# Designing a minibinder against a bacterial PTS IIB subunit

This site asks one small protein to satisfy mixed chemistry: exposed nonpolar side chains, a glycine-rich loop with open backbone groups, and charged residues nearby. The target is subunit IIB of a bacterial PTS sugar transporter, and the binder is a 78-residue, three-helix design. Every structure and outcome here is a computed prediction, not a measurement.

Target sequence: MAKRLKLLTVCGFGVGTSLILKMTIEKVLKGNGIDAEVTNGDVTTASGAGADVIFTSNELYSQLKGNVSVPVIQIDNFMSSDEISEKALPVINKLI

Starting binder, the first lead: SLHYSFEDVMRALKAIKARAEELLEKGEVHEEDLKEGLRMMKHIRRYVLESGEFSEKEIEEFERLFNEIMGKLERLQQ

Structure prediction before any mutation:
């Protein structure tokens, strides 16, 4: 039985920025044949969300990294599939 | 290849607009949240203008909404 990863996006400016990040992650996952759940979360509740990996902005990275026990991936350009692939796939591939 | 449709772009802009309006109404904004919003707007505009994926009509519609949102974000910086 394959484990389905839970990936969490955490953004400070809200739904608009997290929507783009989620879409880009989903497109990268699809292009690599990876089945994972991508959801949006809040910086204040991220530690309790049960996520396997957290994606976040430059601005929230240090706050989240200090408060969670799972990998936190910092993304500068939420529209860059290249950046997301480069940073995320090594982490994700170790977990599936 | 990875593409964002015009609908995706405009949906993202509308959500960013709504967040900017919420922050203007509350009068309470964290500098880091505003930095994130401004950076995303920069990346969205670059994609729309440089990807070659959008018609002149779509770019014109995008720029009208984009400029409206930037006006709101500038008010938040003050």

Each candidate mutates the current lead and replaces it only if predicted to be better.

## 1. Y4→F/I16→E

Consider Y4→F/I16→E, which leaves predicted binding about the same. In the binder's opening loop, phenylalanine gives up tyrosine's hydrogen bonds to target T24 and the M79 backbone but still lies against M23 and M79. On helix 1, glutamate trades contact with target G16 for a hydrogen bond to the T17 backbone. The mutations may be individually mild or may offset each other.

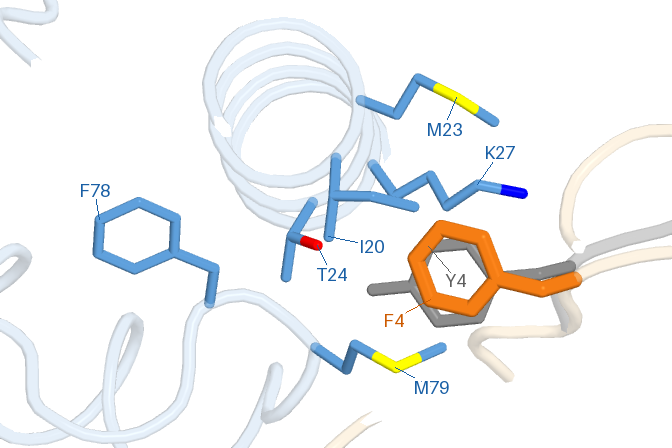
Y4→F near target M23, T24 and M79, with the old side chain gray, the new one orange and target residues blue. The close-ups each come from a single predicted structure, whose polar contacts are dashed; some don't hold up in repeat predictions, and the text doesn't count them.

## 2. D8→N/R39→Q

As a result of D8→N/R39→Q, predicted affinity falls. Position 8 on helix 1 touches target M23 either way. On helix 2, R39 forms salt bridges with target E59 and D76, hydrogen-bonds to the D76 backbone and rests against N58, whereas neutral glutamine only grazes D76. Lost charge pairing is the likelier cause.

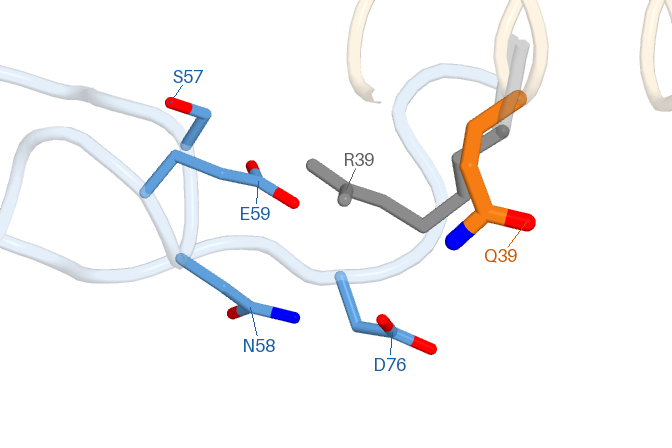
R39→Q beside target N58, E59 and D76.

## 3. R39→E

The R39→E variant, modelled with the target, is seemingly a weaker binder. Glutamate makes no lasting contact where arginine bridged target E59 and D76. This mutation isolates position 39 and suggests that an acid is poorly suited to facing two other acids.

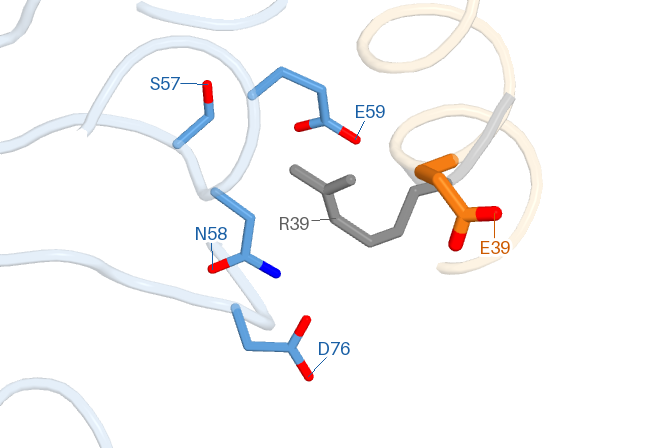
R39→E with target E59 and D76.

## 4. M40→D

Judged against the current lead, M40→D diminishes predicted binding. This helix 2 methionine sits against target T17, I20 and F78, and aspartate loses I20. A short, charged side chain probably covers this largely nonpolar patch poorly and is costly to strip of water.

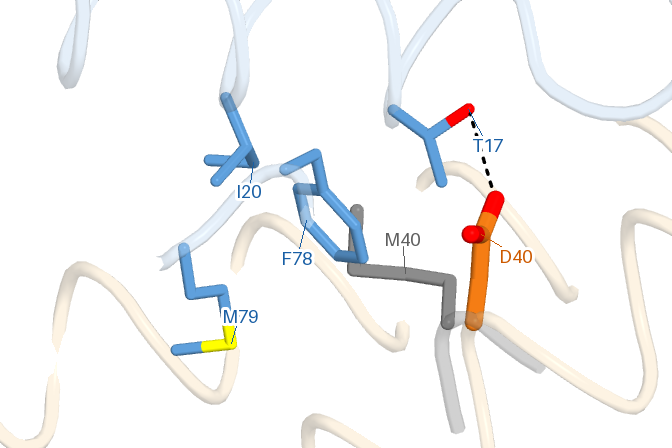
M40→D among target T17, I20 and F78.

## 5. R39→Y

The substitution R39→Y is predicted to underperform the current lead. Tyrosine touches and hydrogen-bonds to target D76, but both salt bridges and the N58 contact disappear. A neutral hydrogen bond apparently cannot replace arginine's charged network.

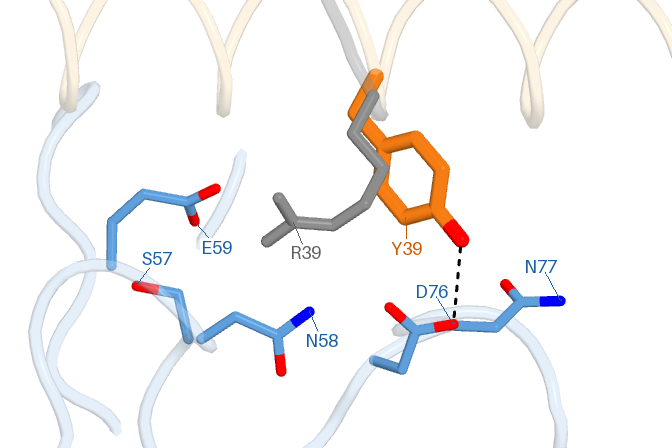
R39→Y near target N58, E59 and D76.

## 6. D8→T/R19→K

With D8→T/R19→K on the binder, computed affinity roughly matches the current lead's. Threonine keeps the contact with target M23. Lysine, also on helix 1, still lies against target F13 but lacks arginine's hydrogen bond to its backbone. That bond seems dispensable here, with a long cation still beside the ring.

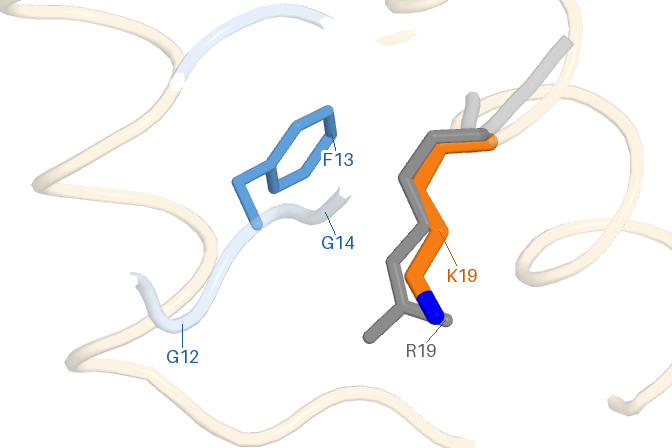
R19→K at target G12, F13 and G14.

## 7. L2→E/A12→L

Next is L2→E/A12→L, which helps predicted binding. In the opening loop, glutamate keeps contact with target S81 and loses K27. On helix 1, alanine reaches only target I20, while leucine spans L19, I20 and M23. Binder H43 also gains a hydrogen bond to target N77.

Fuller nonpolar coverage is a plausible explanation, though neither mutation is tested alone. Both carry forward in the new lead.

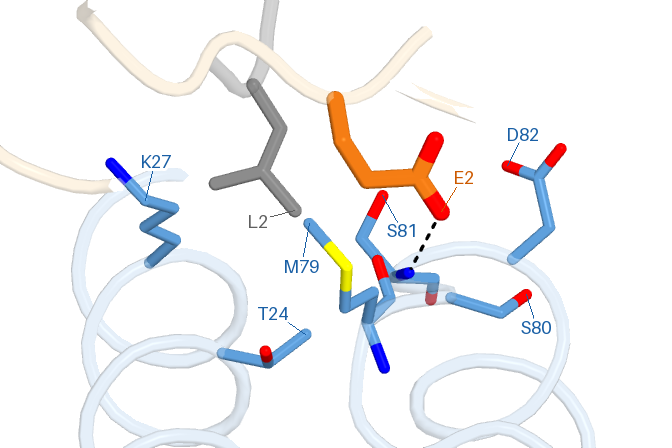
L2→E near target K27, S81 and D82.

## 8. S1→F/R19→M

With S1→F/R19→M, predicted affinity drops sharply. The binder's first residue only brushes target S81 in either form. Methionine stays against target F13 without the backbone hydrogen bond, and binder I16 loses its hold on F13. Lysine lacked that bond too and was tolerated, so the missing charge or the new phenylalanine may matter more.

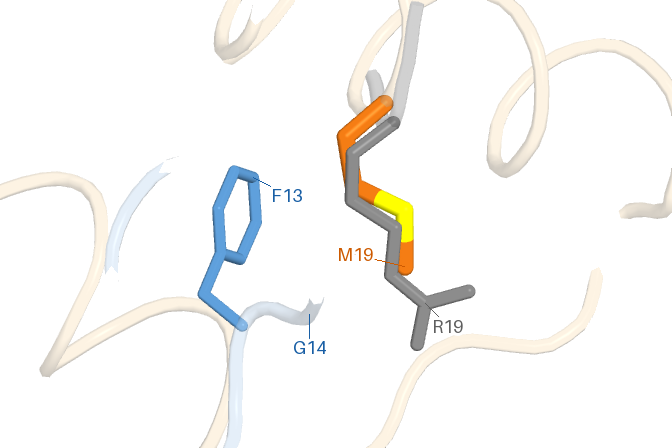
R19→M beside target F13 and G14.

## 9. G37→Q

In the modelled complex, G37→Q appears to be a weaker binder. The helix 2 glycine scarcely meets target F13 and T17. Glutamine does contact F13, but binder I16 loses target G16 and binder E36 loses target G12. The added bulk may disturb the fit around the target's loop.

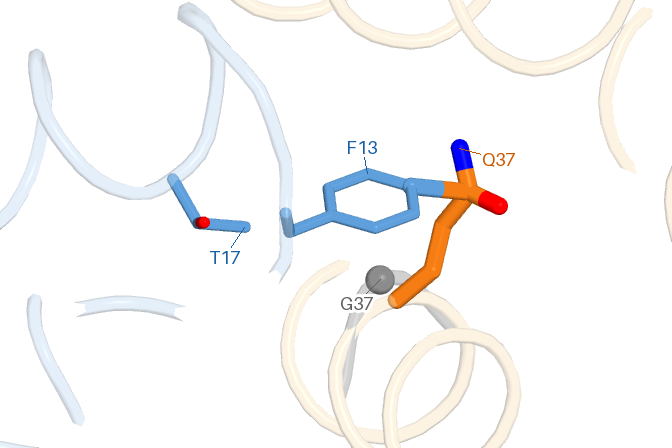
G37→Q next to target F13 and T17.

## 10. E2→V/Y4→R

Compared with the current lead, E2→V/Y4→R greatly reduces predicted binding. Valine lets go of target S81. Arginine loses tyrosine's packing against target M23, K27 and M79 along with its hydrogen bonds, and puts a positive charge near K27. Lost packing and repulsion could both contribute, although valine's share is unresolved.

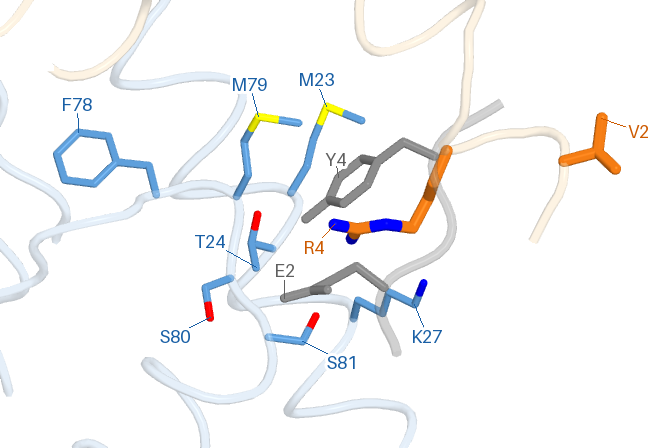
E2→V/Y4→R near target M23, K27, M79 and S81.

## 11. R39→L

R39→L falls far short of the current lead in predicted binding. Leucine makes only glancing contact with target N58 and D76 and cannot form salt bridges. A nonpolar side chain seems to leave this acidic patch without a suitable partner.

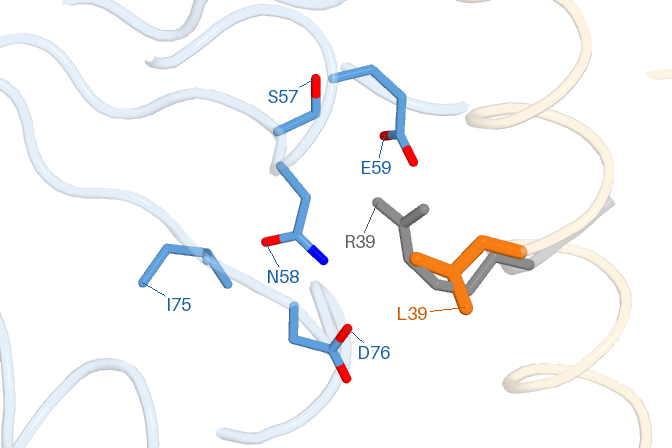
R39→L facing target N58, E59 and D76.

## 12. I44→Y/Y47→I

For I44→Y/Y47→I, both on helix 2, computed affinity is greatly decreased. Y44 hydrogen-bonds to target N77 and the F78 backbone and keeps M79, but gives up isoleucine's I20 contact. I47 loses tyrosine's contact with target M79. Binder Y4 also loses its hydrogen bonds to target T24 and M79, suggesting that the new bonds come at the expense of the surrounding fit.

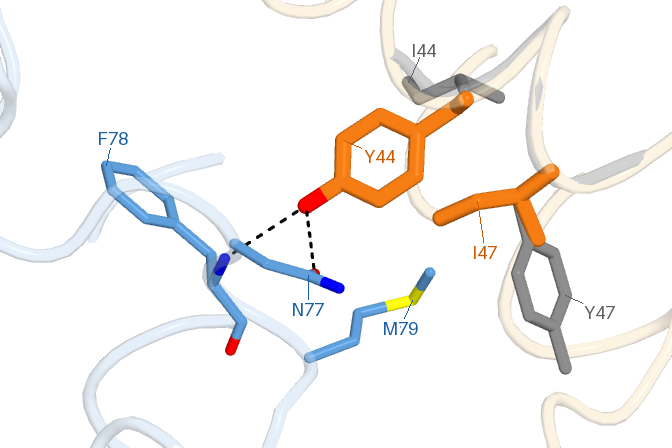
I44→Y/Y47→I near target N77, F78 and M79, with the old binder laid onto the new pose.

## 13. I44→T

Take I44→T, which hurts predicted binding. Isoleucine lies against target I20 and M79, while the smaller, more polar threonine hardly reaches M79. Together with the preceding candidate, this suggests that position 44 suits a medium-sized nonpolar side chain.

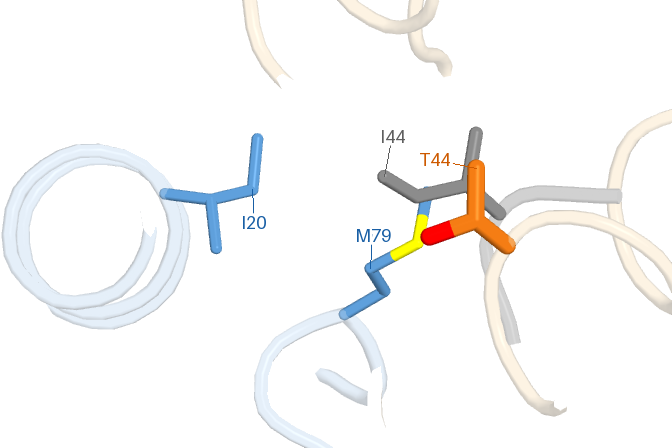
I44→T with target I20 and M79.

## 14. I16→Y/R39→A

As a result of I16→Y/R39→A, affinity is predicted to decline. Tyrosine keeps target F13 and G16 and adds packing and a hydrogen bond with T17. Alanine loses all of arginine's contacts, including target E59 and D76. Earlier results at position 39 make that the likely cause, leaving tyrosine's own value unknown.

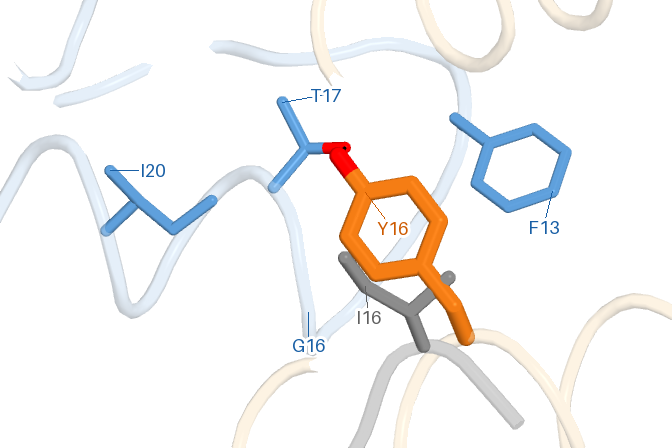
I16→Y among target F13, G16 and T17.

## 15. Y4→Q/H43→S

The Y4→Q/H43→S variant looks a much weaker binder in the model. Glutamine retains contact with target M79 and its backbone but loses M23, T24 and K27. On helix 2, serine loses histidine's packing and hydrogen bond with target N77. Both ring-bearing residues give way to smaller ones, so the blame cannot be divided.

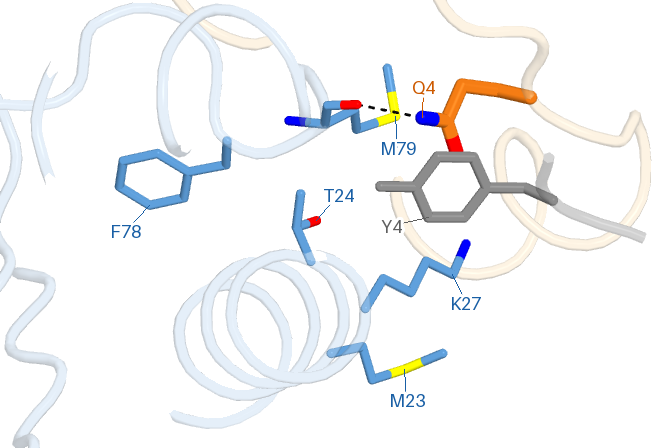
Y4→Q near target M23, T24, K27 and M79.

## 16. M40→L

Judged against the current lead, M40→L improves predicted binding. Leucine keeps target T17 and I20 while losing F78. Binder Y4 now reaches target I20, and binder E36 settles against target F13 and T17, although several contacts vanish, including binder H43's hydrogen bond to target N77.

Leucine is nonpolar, unlike the aspartate tried earlier, and less flexible than methionine, so it may seat the helix better. M40→L joins L2→E/A12→L in the new lead.

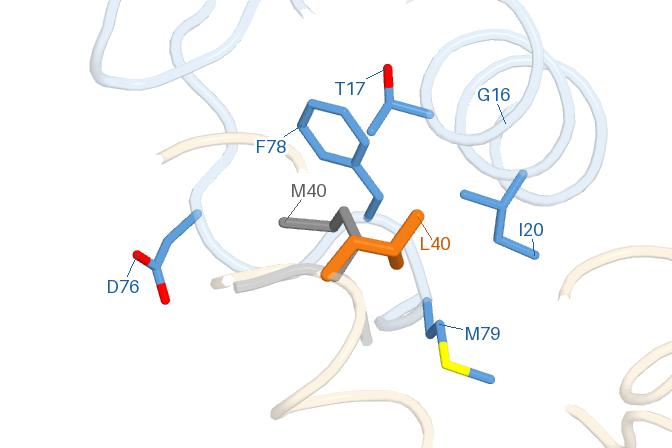
M40→L among target T17, I20 and F78.

## 17. L23→M/R39→W

The set L23→M/R39→W is predicted to underperform the current lead by a wide margin. In the lead, helix 1's L23 touches target F13 and R39 pairs with target E59 and D76. The candidate cannot be placed reliably, so its contacts offer no explanation. Losing the charge fits earlier results, but methionine may also contribute.

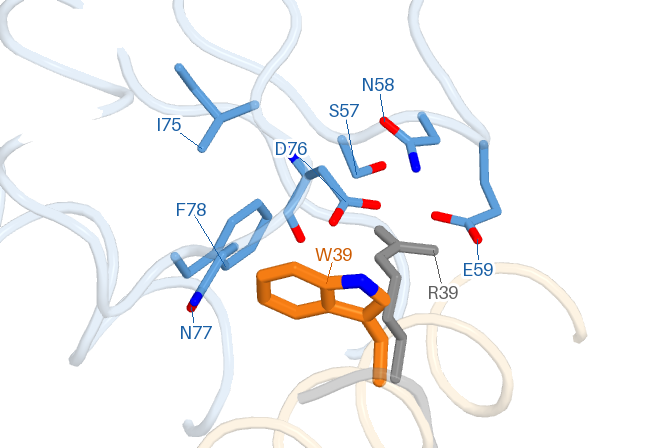
R39→W near target N58, E59 and D76, with the variant laid onto the earlier design's pose.

## 18. E2→K/E36→Q

With E2→K/E36→Q on the binder, expected affinity is greatly decreased. Lysine loses the lead's contacts with target K27 and S81. On helix 2, glutamine preserves hydrogen bonds to the target G12 and F13 backbone but loses those to T17 and S57.

Removing a negative charge near target E59 evidently does not compensate. A carboxylate may suit this cluster of hydrogen-bond donors better than an amide, though lysine could share responsibility.

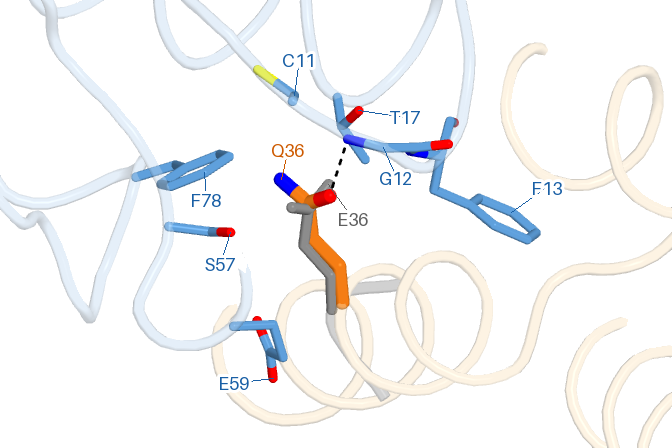
E36→Q at target G12, F13, T17 and S57.

## 19. Y4→Q/D33→W

Consider Y4→Q/D33→W, which badly hurts predicted binding. In the lead, Y4 spans target I20, M23, K27 and M79 and bonds to T24, while helix 2's D33 touches target G12. No trustworthy arrangement emerges for the candidate. Losing the ring or crowding the target's loop with tryptophan are both possible causes.

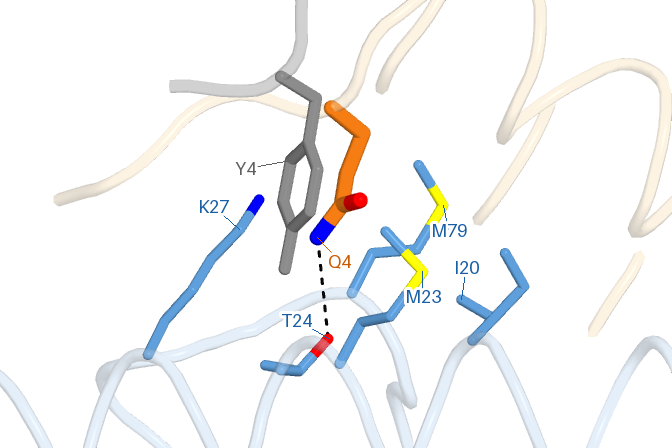
Y4→Q near target I20, M23, T24, K27 and M79.

## The final design

The best design is candidate 16, carrying L2→E/A12→L/M40→L. It is predicted to bind far better than the starting design, with a confidently modelled interface.

Final sequence: SEHYSFEDVMRLLKAIKARAEELLEKGEVHEEDLKEGLRLMKHIRRYVLESGEFSEKEIEEFERLFNEIMGKLERLQQ

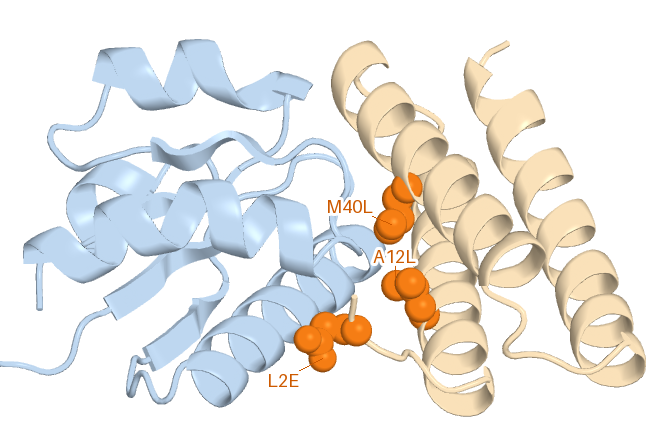
The final complex, with the target pale blue, the binder pale orange and side chains that differ from the start as orange spheres.

## What this target wants

The predictions most clearly favor arginine at binder position 39, paired with target E59 and D76. Every candidate replacing it fares worse, though no other cation is tried there. They also favor E36 bonding to the target's G12 and F13 backbone, T17 and S57, on evidence from a paired mutation.

Around target I20 and M79, the models prefer moderately sized nonpolar side chains: leucine at binder position 40, isoleucine at 44 and probably leucine at 12. An aromatic ring at 4 and a long cation at 19, beside target F13, also look useful. E2, H43 and Y47 are reasonable to retain, although none is tested alone.

The predictions discourage an acid at binder position 40, a small polar residue at 44, added bulk at 37 and probably positive charge facing target K27. A new hydrogen bond or contact is no reliable gain when it displaces existing packing or charge pairing.